# Design review: a minibinder for a DUF4440 domain

Target, from a DUF4440 domain-containing protein of an Omnitrophica bacterium: MNWKRIIPLGLVVFFLGKFFLTNTGFTEEGRVLQVVDQTAEAVEEKNREKLSAALSEDYSDRTGLDKSGLLDLAQRYFNSRNQIEVIRVSSDVDFPSEDRAIGTIRFQVIGNIGGDLYHGFRDSSALGEKIIYRLQKVGGDWKIVSIDPERGTWR

Starting binder, 92 residues: MTKEELFKLFEKYIKEDPDKSKVLKRLLDKLVEESRKEGKKVKIEFFVEPNGKFRIIVQSPNGNKHVLTIRKNASEETLKVLLETILELINQ

Predicted complex (target, then binder):
Amino acid sequence: MNWKRIIPLGLVVFFLGKFFLTNTGFTEEGRVLQVVDQTAEAVEEKNREKLSAALSEDYSDRTGLDKSGLLDLAQRYFNSRNQIEVIRVSSDVDFPSEDRAIGTIRFQVIGNIGGDLYHGFRDSSALGEKIIYRLQKVGGDWKIVSIDPERGTWR
Amino acid sequence: MTKEELFKLFEKYIKEDPDKSKVLKRLLDKLVEESRKEGKKVKIEFFVEPNGKFRIIVQSPNGNKHVLTIRKNASEETLKVLLETILELINQ
Repeated sequence: MNWKRIIPLGLVVFFLGKFFLTNTGFTEEGRVLQVVDQTAEAVEEKNREKLSAALSEDYSDRTGLDKSGLLDLAQRYFNSRNQIEVIRVSSDVDFPSEDRAIGTIRFQVIGNIGGDLYHGFRDSSALGEKIIYRLQKVGGDWKIVSIDPERGTWR
Repeated sequence: MTKEELFKLFEKYIKEDPDKSKVLKRLLDKLVEESRKEGKKVKIEFFVEPNGKFRIIVQSPNGNKHVLTIRKNASEETLKVLLETILELINQ
């Protein structure tokens, strides 16, 4: 038995197991949350294109925005902030079917505007505002078809 | 532990060693320690992920589990918001 080959294989299995536990991208829930987190990262980076890439061309939400409307709203928010940081506080993903997902997510968004130390979606609770993400799987890729804050408005 | 006490400890620990992951670990351990002195069943797990984020898993006294994520290079202000959030969760 070749001792040198057994040790490298054992390290690979251990690393993959640890990587799987700390990175949820290998499960369908993890793949959905990666797309959700892509929107948060896009907001932190003020990156319209990164946000657009997460959205379905069929995007439509309860506030009446289509994809371009949501991107325009996000761009106005980006333009009004010096720095944006996001904390994902909770997540719950349901799969009504193999190609549809519903993410119930809580984000805290912290934006700086000329000395303000805090600006978020909601400031009445430290747990953040509940946001409903609806996604559809197309060609193996999850895309967001709606983002709806529980209160029914982005303001 | 109060929010004010937590923030005082944050300022103390960051001054001693500005490594945000070490400061967070110390504070999270302190929060668990203080909660257990009050008889509360609290668990907090802290992970540094390869993707450049911190993952914090909080099990509150009511049994609910919360998974929080934040960029590891987040500002001190945002880390305080995170800590305040965790403080609220452990008091549920």

The site centres on a target strand running from Ile84 to Ser90, with Gln108 and Ile110 nearby. Helical Glu41 and Glu44 and loop residues including Leu117, Tyr118, Ala126 and Leu127 surround it. The binder meets the site mainly with its third strand and third helix.

Every structure here is computed, as is every judgment that binding rises, falls or holds; nothing is measured. Each round edits the baseline, the best design so far. Edited residues belong to the binder, and their contact partners to the target.

## Round 1: lysine in place of Asn64, leucine in place of Thr69

Both sit on the third strand. Asn64 has no lasting contact, while Thr69 hydrogen-bonds backbone to backbone with target Arg88. Per the model, binding moves upward, and this variant becomes the baseline.

Leu69 keeps that bond and also packs against Arg88, whose long aliphatic stem suits a nonpolar neighbour. Lys64 stays unengaged, so leucine is the likelier contributor, though neither edit is tested alone.

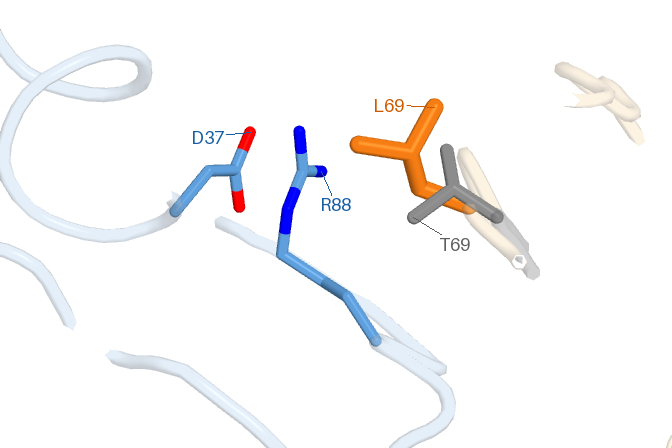
Leucine in place of Thr69 near Asp37 and Arg88, with the old side chain gray, the new one orange and target residues blue. Each close-up shows one of several predicted models, with close polar atoms joined by dashes; some don't hold up in repeat predictions, and the text doesn't count them.

## Round 2: valine in place of Lys53, leucine in place of Ala74 and Glu77, phenylalanine in place of Val81

Second-strand Lys53 forms a salt bridge with target Glu41, and loop residue Ala74 grazes Glu85. On the third helix, Glu77 has no lasting partner and Val81 rests on Ile87. The variant is predicted to bind far less strongly than the baseline.

Val53 loses Glu41, Phe81 trades Ile87 for Ile110 and Arg122, and the leucines make only glancing contact. The lost charge pair and bulkier ring may both cost binding.

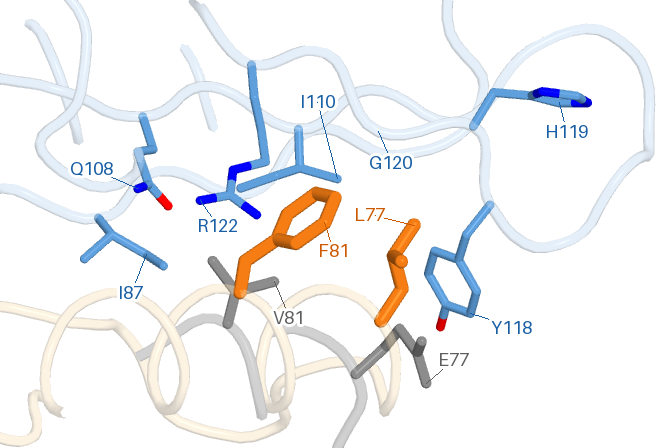
Phenylalanine in place of Val81 and leucine in place of Glu77, near target Ile87, Ile110 and Arg122.

## Round 3: methionine in place of Ile70, glutamine in place of Arg71, isoleucine in place of Ala74, aspartate in place of Glu77

On the third strand, Ile70 lies against target Ile87 and Arg71 pairs with Glu44. Ala74 and Glu77 contribute little contact. The modelled interface is plausibly less stable.

Met70 keeps Ile87, but binder Val81 loses it, and Ile74 and Asp77 only skim the target. Neutral Gln71 cannot form the salt bridge, a likely part of the cost.

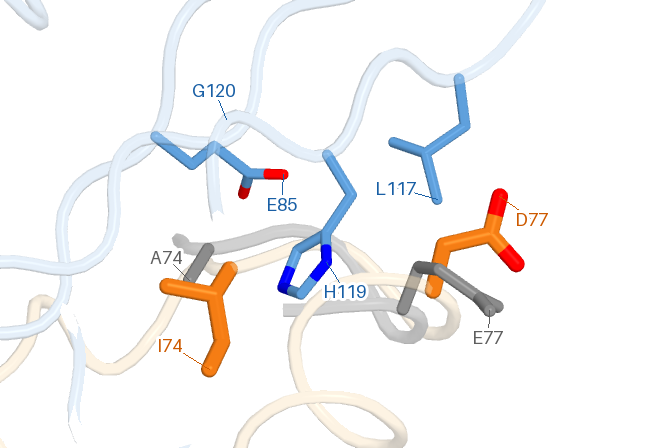
Aspartate in place of Glu77 and isoleucine in place of Ala74, near target Glu85 and Leu117.

## Round 4: tyrosine in place of His66, lysine in place of Thr85

Third-strand His66 brushes target Val89 and Ser90. Thr85, on the third helix, packs against Val89 and hydrogen-bonds to Gln108. The computed verdict is severe impairment.

Tyr66 reaches Leu127, while Lys85 retains Gln108, bonds to the Ala126 backbone and leaves Val89. Losing threonine's compact fit may matter, but the contacts do not explain so large a drop.

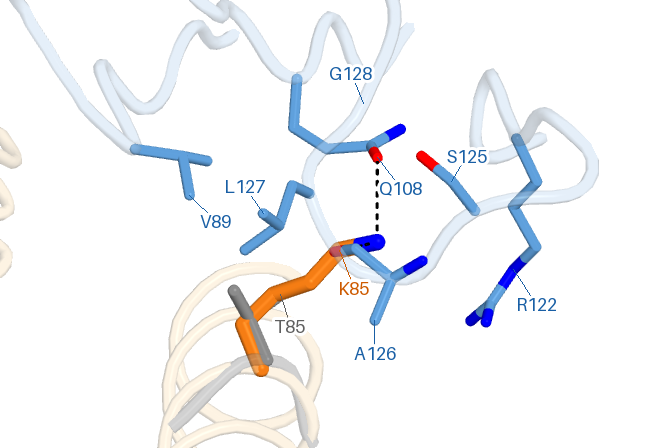
Lysine in place of Thr85, near target Val89, Gln108 and Ala126.

## Round 5: glutamate in place of Arg71, leucine in place of Ala74, alanine in place of Ser75, glutamine in place of Glu88

Arg71 pairs with target Glu44. In the following loop, Ala74 grazes Glu85 and Ser75 hydrogen-bonds to it; third-helix Glu88 rests on Leu127. If you make these edits, predicted binding goes down sharply.

No reliable placement emerges. Glu71 would bring negative charge to an acidic patch, and Ala75 lacks serine's hydroxyl; either could contribute.

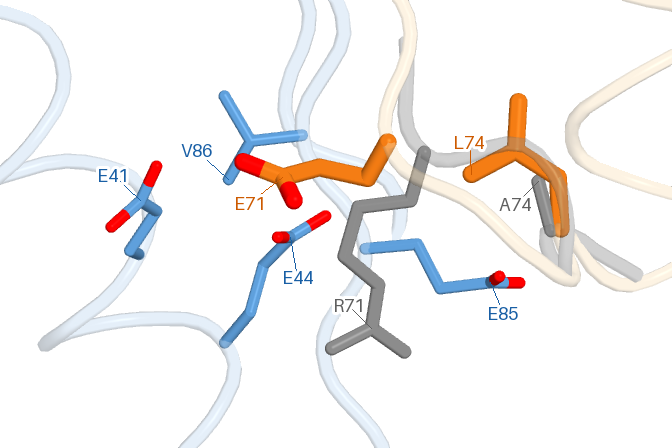
Glutamate in place of Arg71 and leucine in place of Ala74, laid onto the earlier pose near target Glu44 and Glu85.

## Round 6: asparagine in place of Glu49, isoleucine in place of Arg71, valine in place of Ser75, proline in place of Val81

First-strand Glu49 brushes target Asn23, while Arg71, Ser75 and Val81 engage Glu44, Glu85 and Ile87 respectively. Per the model, binding moves steeply downward.

The pose is too uncertain to read. Removing two polar anchors while putting proline inside a helix offers several possible causes.

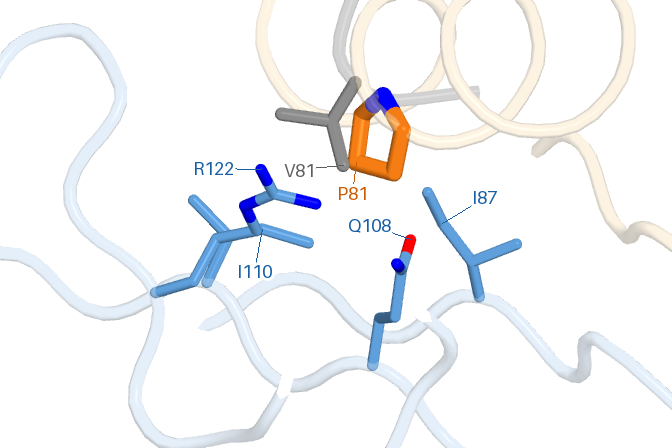
Proline in place of Val81, laid onto the earlier pose near target Ile87 and Ile110.

## Round 7: phenylalanine in place of Arg71, aspartate in place of Glu88

Arg71 holds its salt bridge to target Glu44, and Glu88 lies against Leu127. The variant is expected to bind less strongly than the baseline.

Phe71 packs widely, touching Asp37, Glu41, Glu44, Val86 and Phe107 among others. Asp88 shifts to Ala126, and binder Lys53 stops packing against Glu41. Broad contact apparently cannot replace charge pairing in these acidic surroundings.

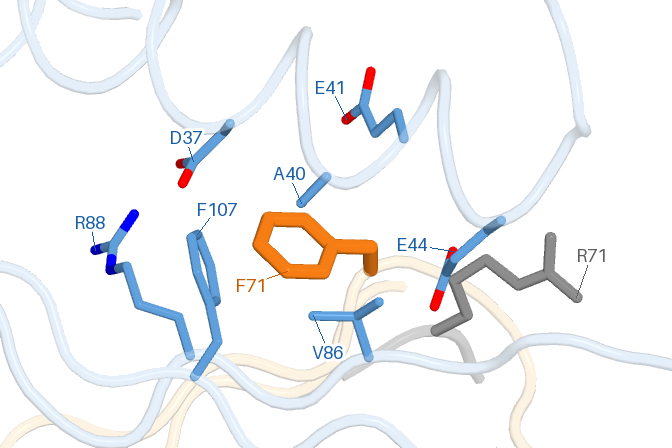
Phenylalanine in place of Arg71, near target Asp37, Glu41, Glu44 and Phe107.

## Round 8: alanine in place of Leu68 and Leu82, phenylalanine in place of Ile70, aspartate in place of Asn73

Third-strand Leu68 covers target Val89, Ile70 and third-helix Leu82 meet Ile87, and loop residue Asn73 grazes Glu85. The modelled interface is plausibly much less stable.

The binder finds no dependable pose. Shrinking two leucines and inserting a ring probably disrupts the nonpolar face, and Asp73 may repel Glu85.

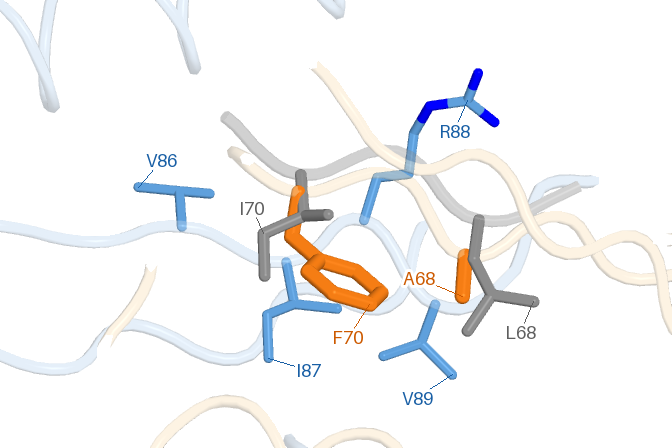
Alanine in place of Leu68 and phenylalanine in place of Ile70, near target Ile87 and Val89.

## Round 9: valine in place of Ile70 and Glu77, leucine in place of Ala74, isoleucine in place of Leu89

Ile70 contacts target Ile87, Ala74 skims Glu85, Glu77 lacks a steady partner, and third-helix Leu89 rests on Leu127. The computed verdict is improvement, and all four edits enter the baseline.

Val70 keeps Ile87, Leu74 still only skims Glu85, and Ile89 leaves Leu127 to brush Val89. Val77 gains nonpolar packing against Tyr118, which may help, though no edit is isolated.

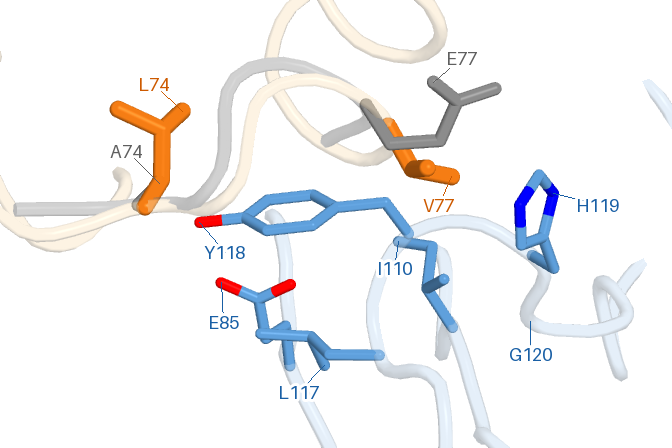
Valine in place of Glu77 and leucine in place of Ala74, near target Glu85 and Tyr118.

## Round 10: leucine in place of Ser60, lysine in place of Thr85

Second-strand Ser60 has no lasting contact; Thr85 engages target Val89 and Gln108. If you make these edits, predicted binding goes down.

Leu60 stays unengaged and the pose shifts. Lys85 packs against Gln108 but loses both the hydrogen bond and Val89, with no evident compensation.

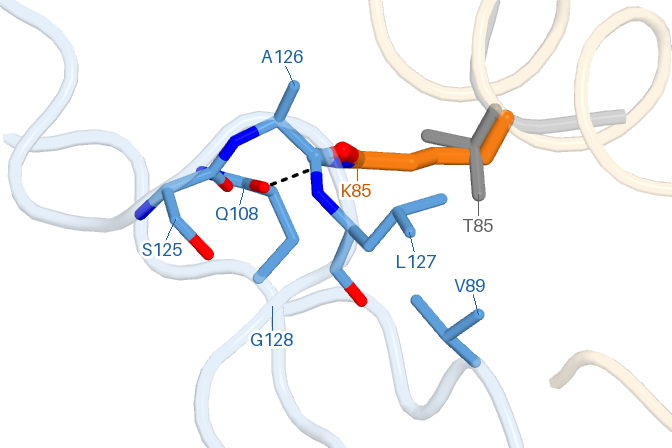
Lysine in place of Thr85, near target Val89 and Gln108.

## Round 11: asparagine in place of Leu69, lysine in place of Val70

Leu69 packs and pairs backbones with target Arg88, and Val70 rests on Ile87. Per the model, binding moves far downward.

Asn69 keeps the backbone bond and swaps packing for another hydrogen bond. Lys70 still touches Ile87 and forms salt bridges with Glu44 and Glu85. These polar gains may not repay the lost packing and the cost of stripping water from lysine.

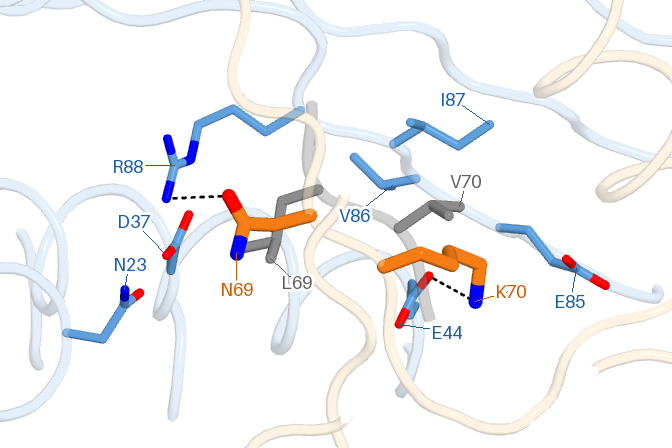
Asparagine in place of Leu69 and lysine in place of Val70, near target Glu44, Glu85, Ile87 and Arg88.

## Round 12: tyrosine in place of His66, lysine in place of Thr85

Round 4's pair returns on the newer baseline, where His66 still brushes target Val89 and Ser90, and Thr85 holds Val89 and Gln108. The variant is predicted to bind about as strongly as the baseline and is not adopted.

Tyr66 packs against Ser90 and Leu127. Lys85 bonds to Gln108 and Ala126, and now forms a salt bridge with Asp123 that may offset leaving Val89. The pair's effect appears to depend on the surrounding sequence.

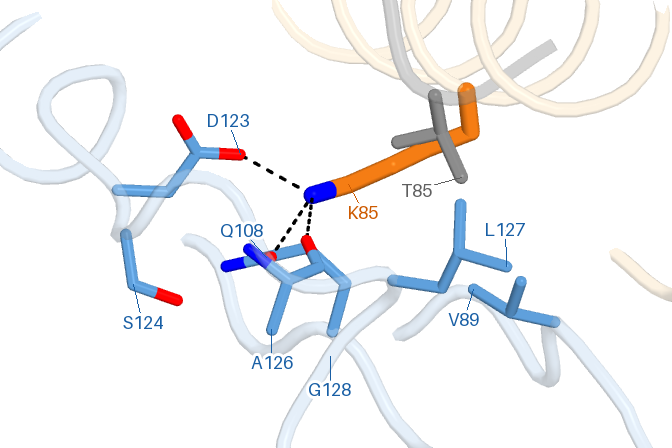
Lysine in place of Thr85, near target Gln108, Asp123 and Ala126.

## Round 13: phenylalanine in place of Tyr13, alanine in place of Ser35, glutamate in place of Val77, serine in place of Glu88

Tyr13 and Ser35, on the first and second helices, lack steady contacts. Val77 meets target Tyr118, and Glu88 rests on Ala126 and Leu127. The modelled interface is plausibly about as stable as before, so the baseline stands.

Phe13 and Ala35 remain unengaged, Ser88 loosens its contacts, and Glu77 packs against Leu117. This cautions against crediting Val77 alone for round 9.

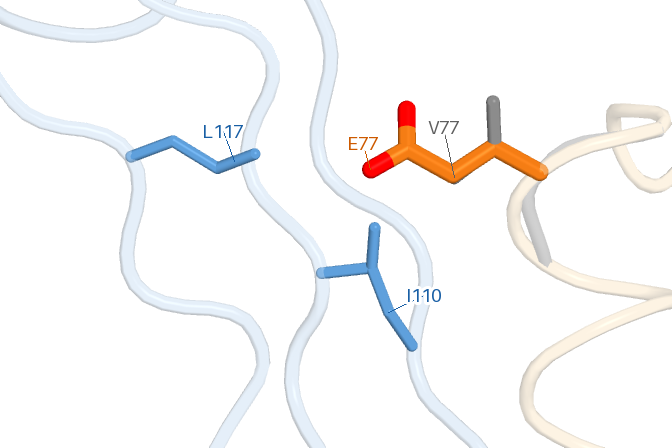
Glutamate in place of Val77 near target Ile110 and Leu117, with the old binder laid onto the new pose.

## Round 14: isoleucine in place of Val81, aspartate in place of Glu88

Val81 spans target Ile87 and Ile110; Glu88 lies against Ala126 and Leu127. The computed verdict is essentially no change, and neither edit is kept.

Ile81 retains only Ile110, and Asp88 just grazes its partners. Both conservative edits seem tolerable, which points toward Phe71 as round 7's main liability.

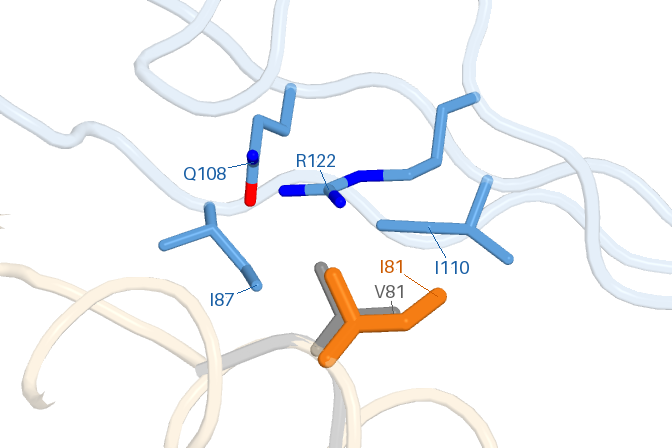
Isoleucine in place of Val81, near target Ile87 and Ile110.

## Round 15: glutamine in place of Arg55, tyrosine in place of Thr78

Second-strand Arg55 sits near the like charge of target Arg88. Third-helix Thr78 hydrogen-bonds to Glu85 and packs against it and Ile87. If you make these edits, predicted binding goes down heavily.

Gln55 removes the charge clash, and Tyr78 reaches Ile110 but loses the hydrogen bond. The pose shifts, with binder Val70 leaving Ile87 and Ser75 losing its backbone bond to Glu85. The ring is probably too large here.

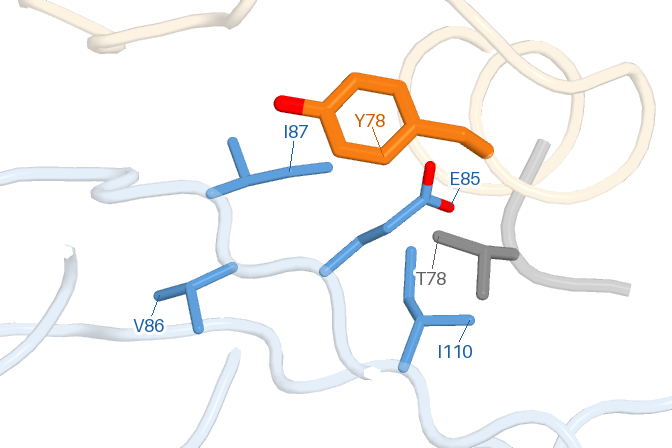
Tyrosine in place of Thr78, near target Glu85, Ile87 and Ile110.

## The resulting design

The best design comes from round 9 and carries Lys64, Leu69, Val70, Leu74, Val77 and Ile89. It is predicted to bind far better than the start, with a confidently modelled interface.

Final sequence: MTKEELFKLFEKYIKEDPDKSKVLKRLLDKLVEESRKEGKKVKIEFFVEPNGKFRIIVQSPNGKKHVLLVRKNLSEVTLKVLLETILEIINQ

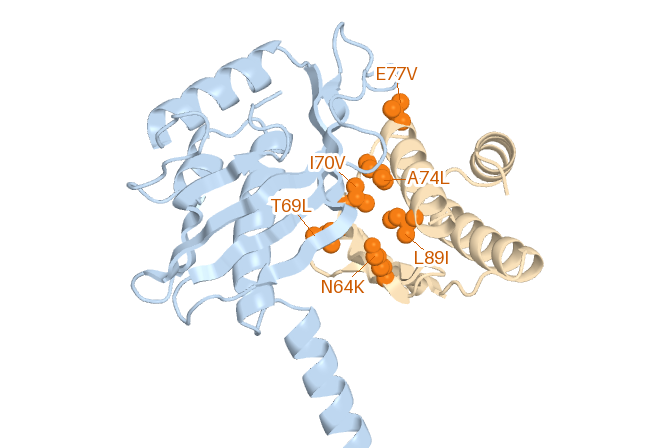
The final complex, with the target pale blue, the binder pale orange and side chains that differ from the start as orange spheres.

## What this target wants

The predictions favor an aliphatic face over target Ile87, Val89 and Ile110, supplied by binder Leu68, Val70, Val81 and Leu82. Beside it, Leu69 offers target Arg88 both backbone pairing and nonpolar packing.

They also favor positive charge at binder positions 53 and 71, facing target Glu41 and the Glu44 and Glu85 patch. Small hydroxyl residues complete the fit: Ser75 and Thr78 for target Glu85, and Thr85 for Gln108. Binder positions 77 and 88 appear more forgiving.

The modelled results argue against replacing Arg71, putting lysine at 70, placing rings at 70, 78 or 81, or introducing proline into the third helix. Lysine at 85 at best breaks even. Because every round combines edits, each of these preferences remains an inference.